A minibinder against an alpha-L-arabinofuranosidase B-like protein

A protein surface built from strands and loops, with nonpolar side chains lying among charged ones, poses a double problem. A partner has to cover the nonpolar groups closely enough to displace water, yet leave the polar groups either solvated or suitably paired. The site considered here, on an alpha-L-arabinofuranosidase B-like protein from Actinomycetes, was of this mixed kind, and the binder was a helical miniprotein of 70 residues.

Target sequence: MGTSFQSFNFPDRFIRHANFQGELTPIASELDRHDATFAIVRGLADPDLISIQSRNFPIHYLRHQGFRIRLHEGPVGALGVPPPETDEMKLMRKDATFEMVPGLADPASASFRSFNFPDRFLRHRDFHLFLDPVNDELSRKDATFKVVDGFIPDDPIH

Starting binder: MTNEKIQKFIELLKEMPPFNPDKDEDNFVAFIREHEEELEGLTRAQVVASFFAAGFTYKRMERIMEKLFR

Here is the predicted structure of the unmutated complex.
């Protein structure tokens, strides 16, 4: 269940959150290991697609906002009553939903196409994460990640 | 373990016959078990990613993974 995302073209670096921003960094500290561990879950806007949930902030998801990747609180009203579907919540659900496709630079890896901006992919740029169009060899590599077991051990059976 | 093994598993997943709603999870699990050597050396994360690379939905992948690893 716990999952980490290794950069294809910077294999010593992994996706993590830092100060609620998406970053691509080496993983050195115990905190880094937690920050770099996510769960691939049912898409918040489309149950056939995926969302990327933080393990150490379990009500937070990776989303784009102004085409920057950030870690934001998602829907948490699961106490038997769904939360109200405001326009802001509908947008957050869409921004946090991705289609996981074969890696644009390596078909054995993965890339993450935006649900609501389908010409854009999650990618690193200057070791920050953005949602960008992908139109050349470098951007294809920047948008390609190896999906690996999370730095923090997998969930127990229960 | 190489990218070659991951790509071979992705191709295996794409070879699935058309699903019948009444039979598709058990038939798919049986198909994968007939080719279990293709799973050797793949981590759980790699298996999950391979399902999406082969075009599976999250819901279908989740149910198959539950049966395959139980």

Nothing here was measured: the structures were computed, and each outcome is a prediction of binding based on a model's assessment of the interface.

In the starting complex, Asn3, Ile6 and Gln7 of the binder's first helix gathered around target Ala108. On the third helix, Ala45 and Ala49 rested against the strand containing target Val147, Phe52 met target Ile50 and Met100, and Ala53 touched target Pro102. Tyr58 and Glu62 of the fourth helix engaged the region around target Arg42. Each variant was made from the best design so far, the current lead, and compared with it.

The first swap, glutamate 62 to lysine, left the modelled interaction about as strong as before. Glu62 had formed a salt bridge with target Arg42, whereas the lysine found no steady partner, and the hydrogen bond from binder Asn3 to target Asp106 also disappeared. The salt bridge apparently contributed little, perhaps because pairing charges near water scarcely repays their desolvation. The starting design remained the current lead.

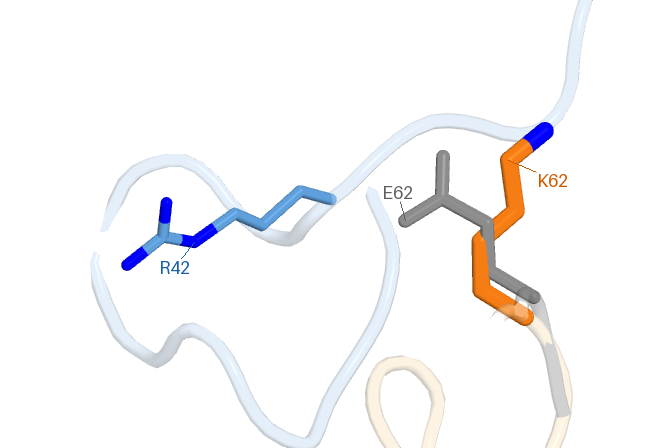
Glutamate 62 to lysine beside target Arg42, with the old side chain in gray, the new one in orange and target residues in blue. In every panel, a dashed line is a polar contact in that particular model; the description keeps to bonds found in a majority of the models.

Changing glutamine 46 to tryptophan was disfavored by the calculation. The glutamine, on the third helix, had only grazed target Val147, and with tryptophan there the binder could no longer be placed reliably. The large, rigid indole may have had too little room beside the target strand. The swap was dropped.

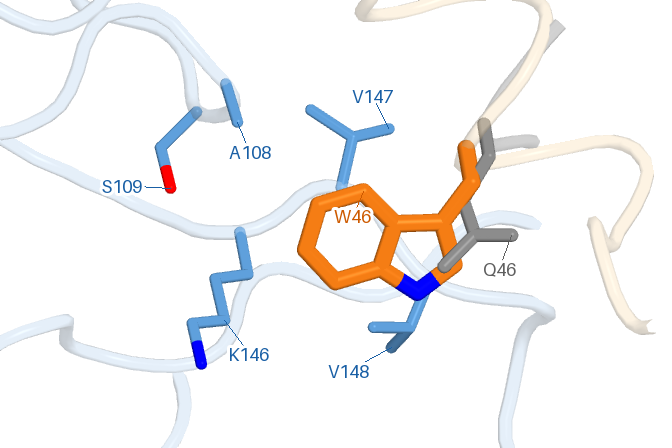
Glutamine 46 to tryptophan, with target Ala108, Ser109 and Lys146 through Val148.

With alanine 45 to leucine, the modelled interaction became weaker. Ala45 had nestled against target Val147, Val148 and Asp149, close enough for a backbone hydrogen bond to Asp149. The leucine variant had no dependable binding geometry, which suggested that a side chain reaching this far from the helix obstructed the close approach. Alanine was kept.

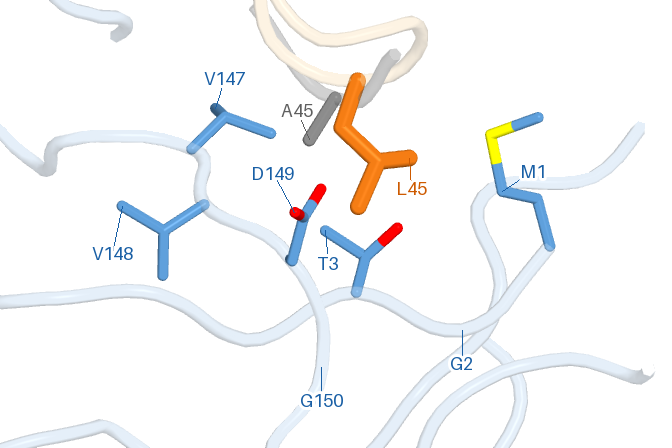
Alanine 45 to leucine, with target Met1 through Thr3 and Val147 through Gly150.

The next variant combined phenylalanine 51 to isoleucine with lysine 59 to arginine, and the calculation favored it. Neither residue at position 51 had a lasting contact with the target. Lys59 had brushed target Arg42 and Pro47, and the arginine did not maintain even that. The contacts therefore offered no explanation, and neither swap could be credited alone. Both passed into the current lead.

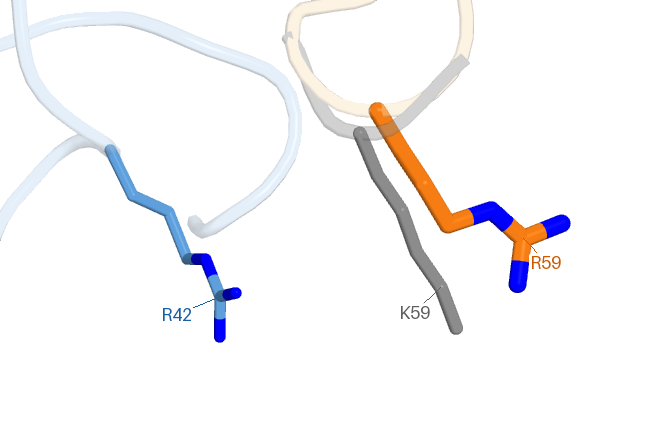
Lysine 59 to arginine, shown with target Arg42.

Replacing glutamine 7 with leucine strengthened the modelled interaction. The glutamine on the first helix had lain against target Ala108, and leucine covered both Ala108 and the neighboring Pro107. A proline ring and an alanine methyl group have no hydrogen bonds to offer an amide, so a nonpolar side chain of suitable shape was plausibly the better match. Leu7 was carried forward.

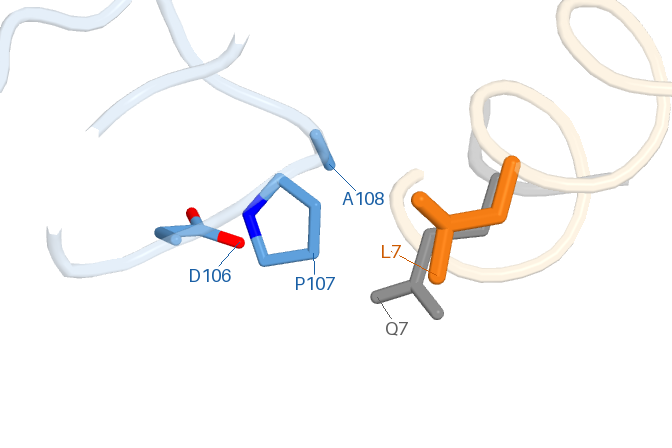
Glutamine 7 to leucine, with target Asp106, Pro107 and Ala108.

Leucine 39 to arginine, together with alanine 45 to valine, was computed to be strongly unfavorable. Leu39, on the second helix, had made no regular contact with the target, while Ala45 had sat against the strand from target Val147 to Asp149. The variant gave no trustworthy complex. A new charge might have disturbed the binder's own packing, or the valine might have fitted poorly in this design, but the result could not distinguish these possibilities. The current lead was unchanged.

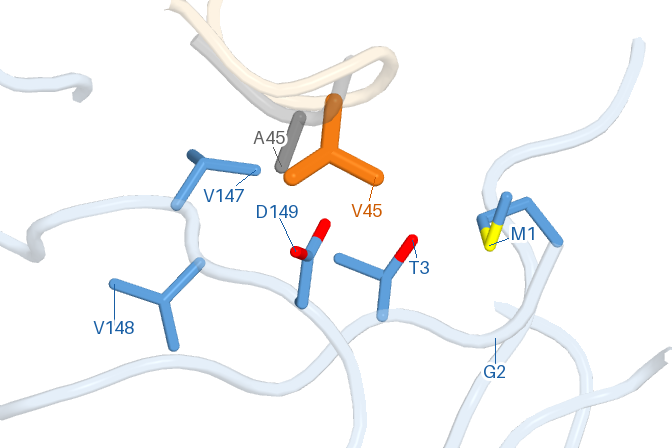
Alanine 45 to valine, with target Met1 through Thr3 and Val147 through Asp149.

The modelled interaction grew much weaker when isoleucine 6 to tyrosine was paired with alanine 45 to glutamate. Ile6 had leaned on target Ala108 and Ala45 on the strand bearing target Asp149, but the variant's position on the target was uncertain. Glutamate could have brought its negative charge too near Asp149, and tyrosine could have crowded the Ala108 loop. Either might have been responsible, and both were discarded.

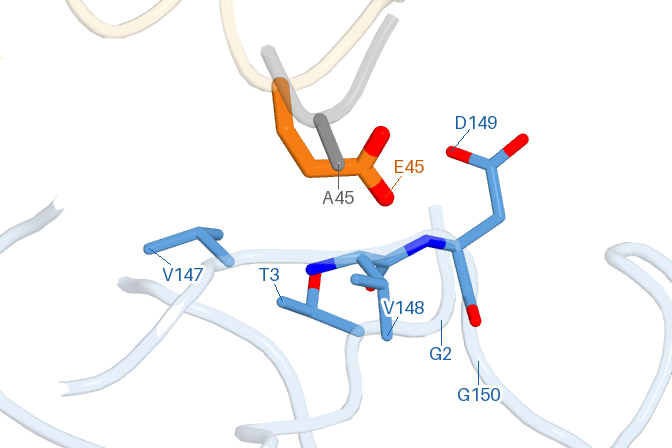
Alanine 45 to glutamate, laid onto the earlier design's pose, with target Gly2, Thr3 and Val147 through Gly150.

A variant carrying leucine 7 to isoleucine and tyrosine 58 to leucine was heavily disfavored by the calculation. Leu7 had covered target Pro107 and Ala108. Tyr58 had lain against target Val41, Arg42 and Asp48, with a hydrogen bond between its backbone and that of Asp48. No reliable arrangement emerged after the swaps. Leucine lacks the broad face of an aromatic ring, and isoleucine branches closer to the backbone than leucine does, so either contact could have suffered. Leu7 and Tyr58 stayed.

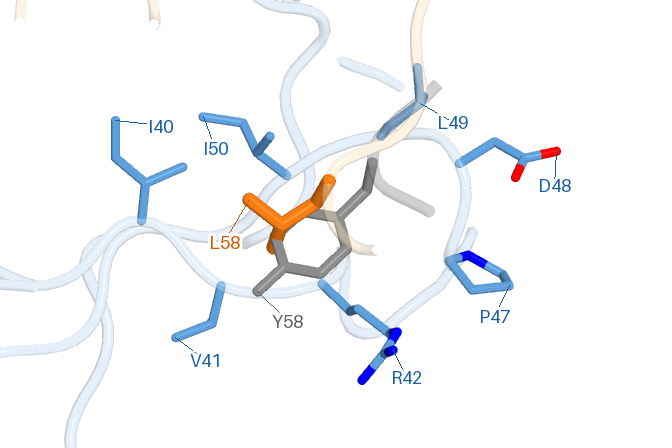
Tyrosine 58 to leucine, with target Ile40 through Arg42 and Pro47 through Ile50.

Alanine 45 to valine, this time with alanine 53 to leucine, was computed to be favorable. Where Ala53 had reached only target Pro102, leucine spread across Met100, Val101, Pro102 and Ala110, apparently filling a nonpolar patch that a methyl group had left largely uncovered. Val45 retained the packing against target Val147 through Asp149 and added Met1, though the backbone hydrogen bond was lost. Binder Thr43 now touched Asp149 and formed its own hydrogen bond to it. Valine could evidently be accommodated at position 45, although this variant did not apportion the gain. Both swaps entered the current lead.

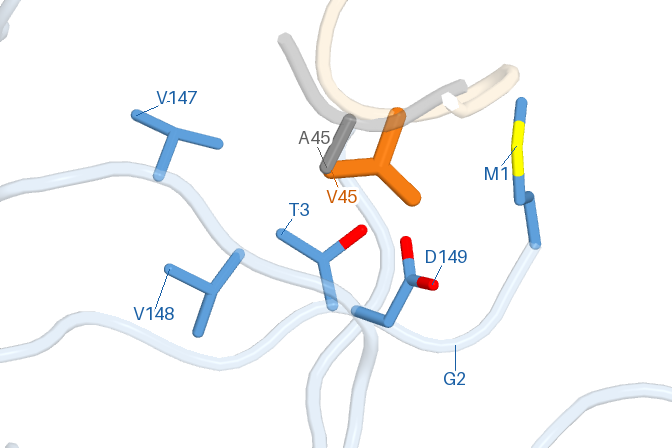
Alanine 45 to valine, with target Met1, Gly2, Thr3 and Val147 through Asp149.

The calculation disfavored arginine 44 to phenylalanine. Both side chains, near the start of the third helix, lay against target Met1, so the contacts did not account for the difference. One possibility was that arginine suited a partly exposed position, offering its aliphatic stem to methionine and its charged tip to water. The arginine was retained.

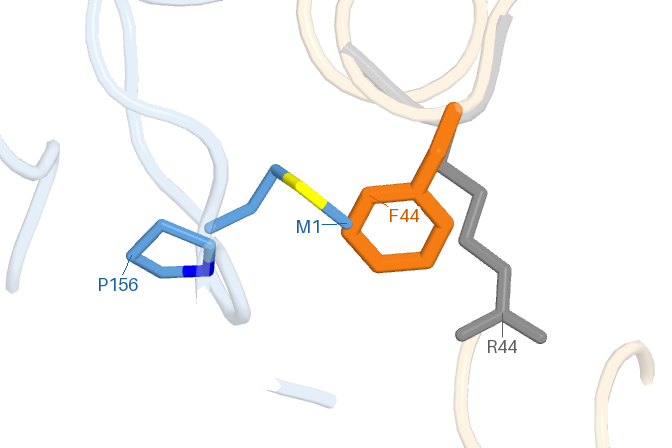
Arginine 44 to phenylalanine, with target Met1 and Pro156.

Swapping leucine 53 to glutamate weakened the modelled interaction greatly. Leucine had covered target Met100, Val101, Pro102 and Ala110, and the glutamate variant could not be positioned with any assurance. A carboxylate pressed onto these side chains would shed its water without gaining a compensating charge, a likely reason for so large a loss. Leu53 remained.

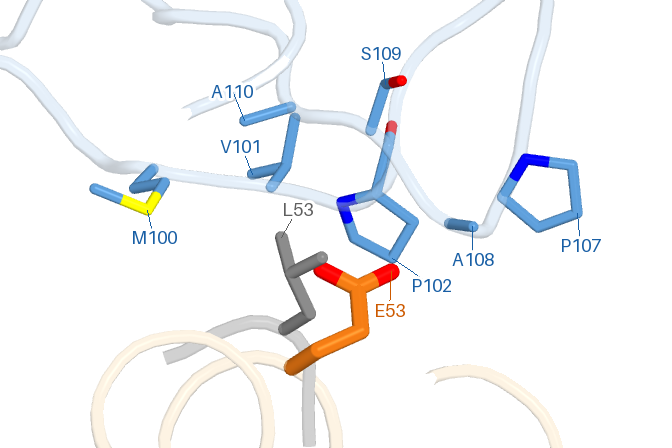
Leucine 53 to glutamate, laid onto the earlier design's pose, with target Met100 through Pro102 and Pro107 through Ala110.

Isoleucine 10 to arginine was computed to be highly unfavorable. The isoleucine, on the first helix, had made only glancing contact with target Pro107. Arginine formed a hydrogen bond to the backbone of that proline, but binder Ile6 lost its packing against target Ala108. The long, charged side chain may have unsettled the helix or its seating on the loop, at a cost that the new bond could not repay. It was not adopted.

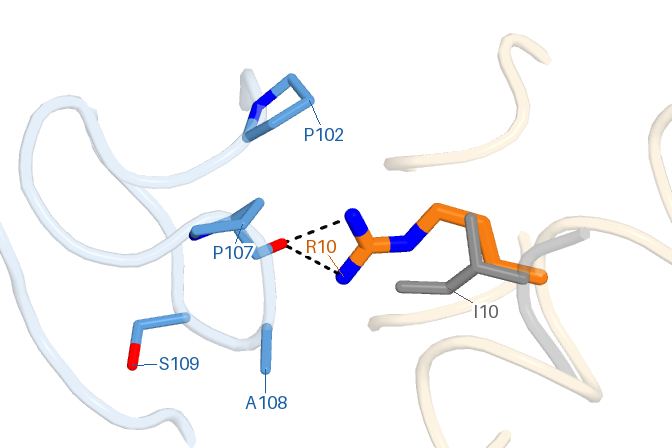
Isoleucine 10 to arginine, with target Pro102 and Pro107 through Ser109.

For glutamate 25 to aspartate, the modelled interaction became stronger. This position lay in a binder loop, and neither residue held any steady contact with the target. The shorter side chain might have suited the loop's conformation, but nothing at the interface explained the gain. Asp25 joined the current lead.

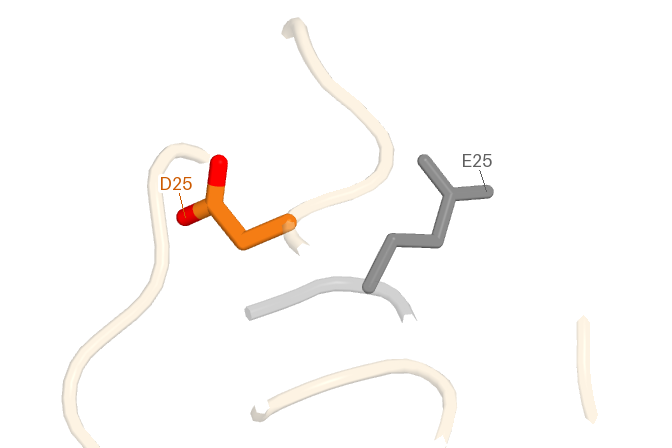
Glutamate 25 to aspartate, with no target residue near enough to be drawn.

Phenylalanine 52 to leucine proved unfavorable in the calculation. The phenyl ring had spanned target Ile50 and Met100, whereas leucine reached only Met100. Binder Tyr58 picked up contacts with target Ile40 and Ile50, and binder Arg59 with target Pro47, but these apparently did not compensate. The position seemed to need the ring's reach as well as its nonpolar character, and Phe52 was kept.

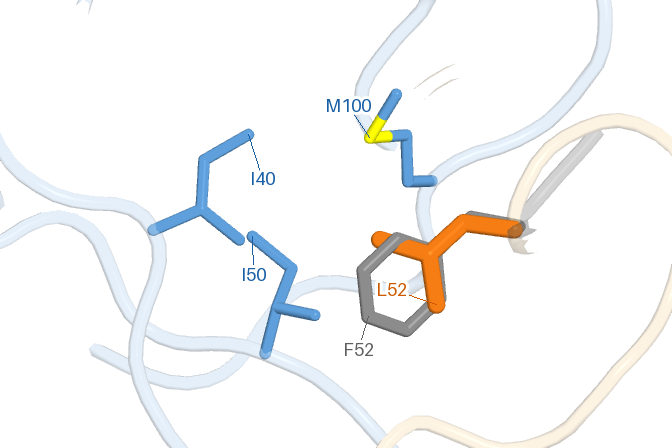
Phenylalanine 52 to leucine, with target Ile40, Ile50 and Met100.

Making arginine 44 to alanine alongside arginine 59 to glutamine gave a weaker modelled interaction. Ala44 still touched target Met1, and Gln59 skimmed target Arg42 much as the arginine had, but binder Val48 no longer met Met1. Thinner coverage of the methionine or the removal of positive charge might have mattered, though the two swaps could not be separated. Both arginines stayed in the current lead.

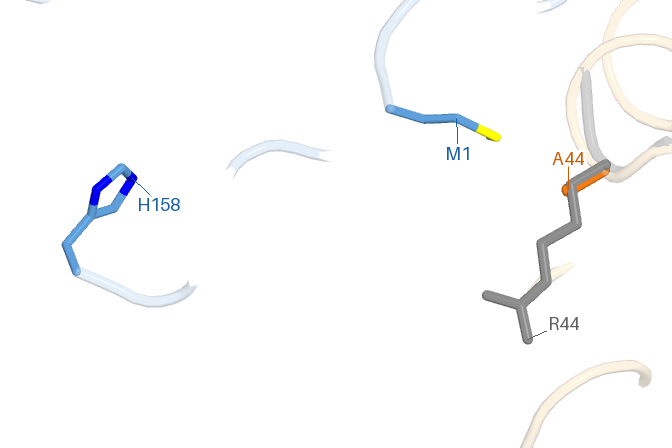
Arginine 44 to alanine, with target Met1 and His158.

Leucine 7 to phenylalanine was disfavored by the calculation. Leucine had fitted against both target Pro107 and Ala108, while the ring kept only Pro107. Taken with the earlier glutamine, this suggested that the position rewarded a nonpolar shape able to cover both residues, and that extra bulk was no substitute. Leucine was retained.

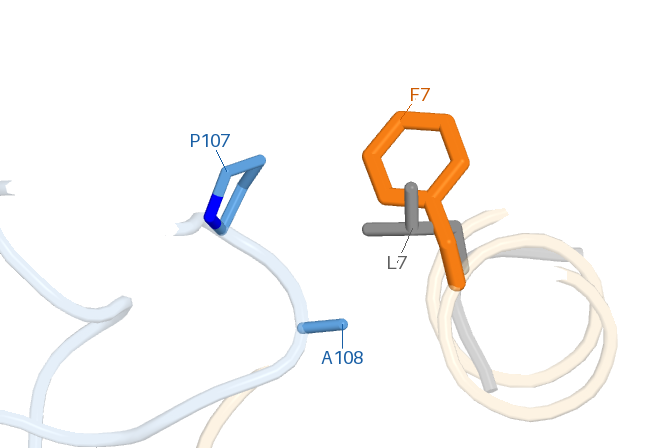
Leucine 7 to phenylalanine, with target Pro107 and Ala108.

When leucine 39 to arginine was combined with phenylalanine 52 to leucine, the modelled interaction weakened. Position 39 stayed clear of the target, and Leu52 again held Met100 but lost Ile50. Binder Tyr58 gained target Ile40 and Ile50, binder Arg59 met target Arg42, and binder Leu7 slipped off target Ala108. Since Leu52 alone had been unfavorable, it could have accounted for this result. Arg39 was compatible with a defined complex here, which left the large loss from its earlier pairing with Val45 unexplained. Neither swap was kept.

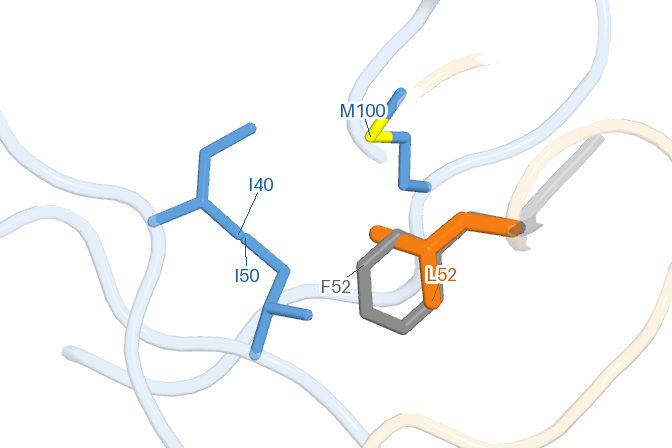
Phenylalanine 52 to leucine in the paired variant, with target Ile40, Ile50 and Met100.

Returning valine 45 to alanine was computed to be roughly neutral. Alanine kept the packing against target Val147 through Asp149 and recovered the backbone hydrogen bond to Asp149. Both it and binder Val48 lost touch with target Met1, and binder Arg59 came near the like charge of target Arg42. With alanine and valine nearly interchangeable here, the earlier gain from Val45 and Leu53 together probably came mostly from the leucine. The current lead kept its valine.

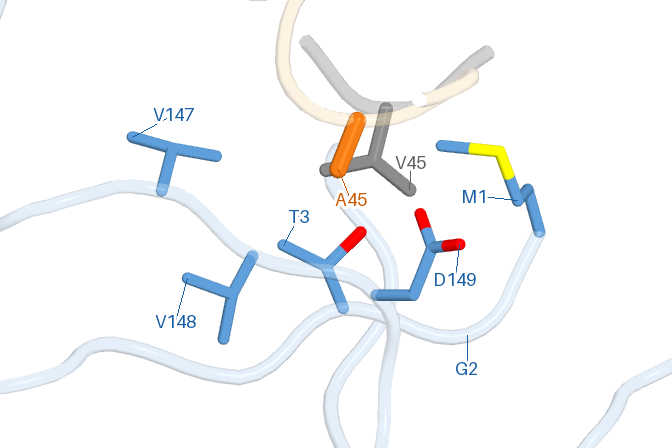
Valine 45 to alanine, with target Met1 through Thr3 and Val147 through Asp149.

The best design overall thus carried Leu7, Asp25, Val45, Ile51, Leu53 and Arg59. It was strongly favored over the starting binder by the calculation, and its interface was predicted with confidence.

Final binder: MTNEKILKFIELLKEMPPFNPDKDDDNFVAFIREHEEELEGLTRVQVVASIFLAGFTYRRMERIMEKLFR

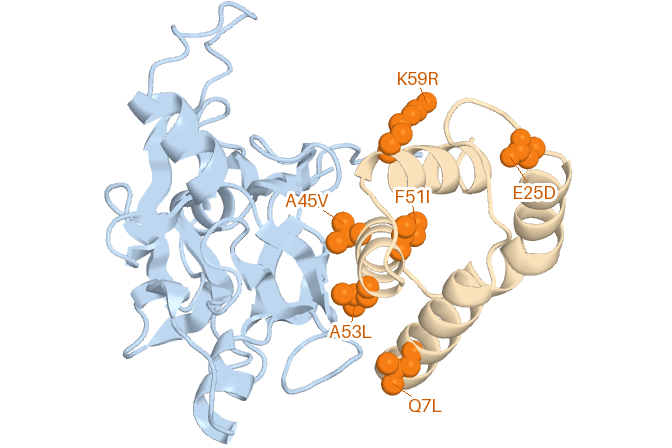
The whole final complex, with the target in pale blue, the binder in pale orange and the side chains that differ from the start as orange spheres.

The predictions favored a binder that covered this target's nonpolar patches with closely matched side chains. On the third helix, that meant phenylalanine at position 52 to span target Ile50 and Met100, leucine at 53 over target Met100 through Pro102 and Ala110, and a compact alanine or valine at 45 against the Val147 strand. On the first helix, it meant leucine at 7 across target Pro107 and Ala108, with Ile6 alongside. Arginine was preferred to phenylalanine at 44, beside target Met1. Tyr58 provided packing near target Arg42 and a backbone hydrogen bond to Asp48, although it was never varied alone, while the Glu62 salt bridge appeared dispensable. The calculations argued against glutamate at 53, arginine at 10, leucine at 45 or 52, and bulky rings at 7 or 46. At this site, added size or an added hydrogen bond counted for less in the predicted binding than a nonpolar side chain that fitted.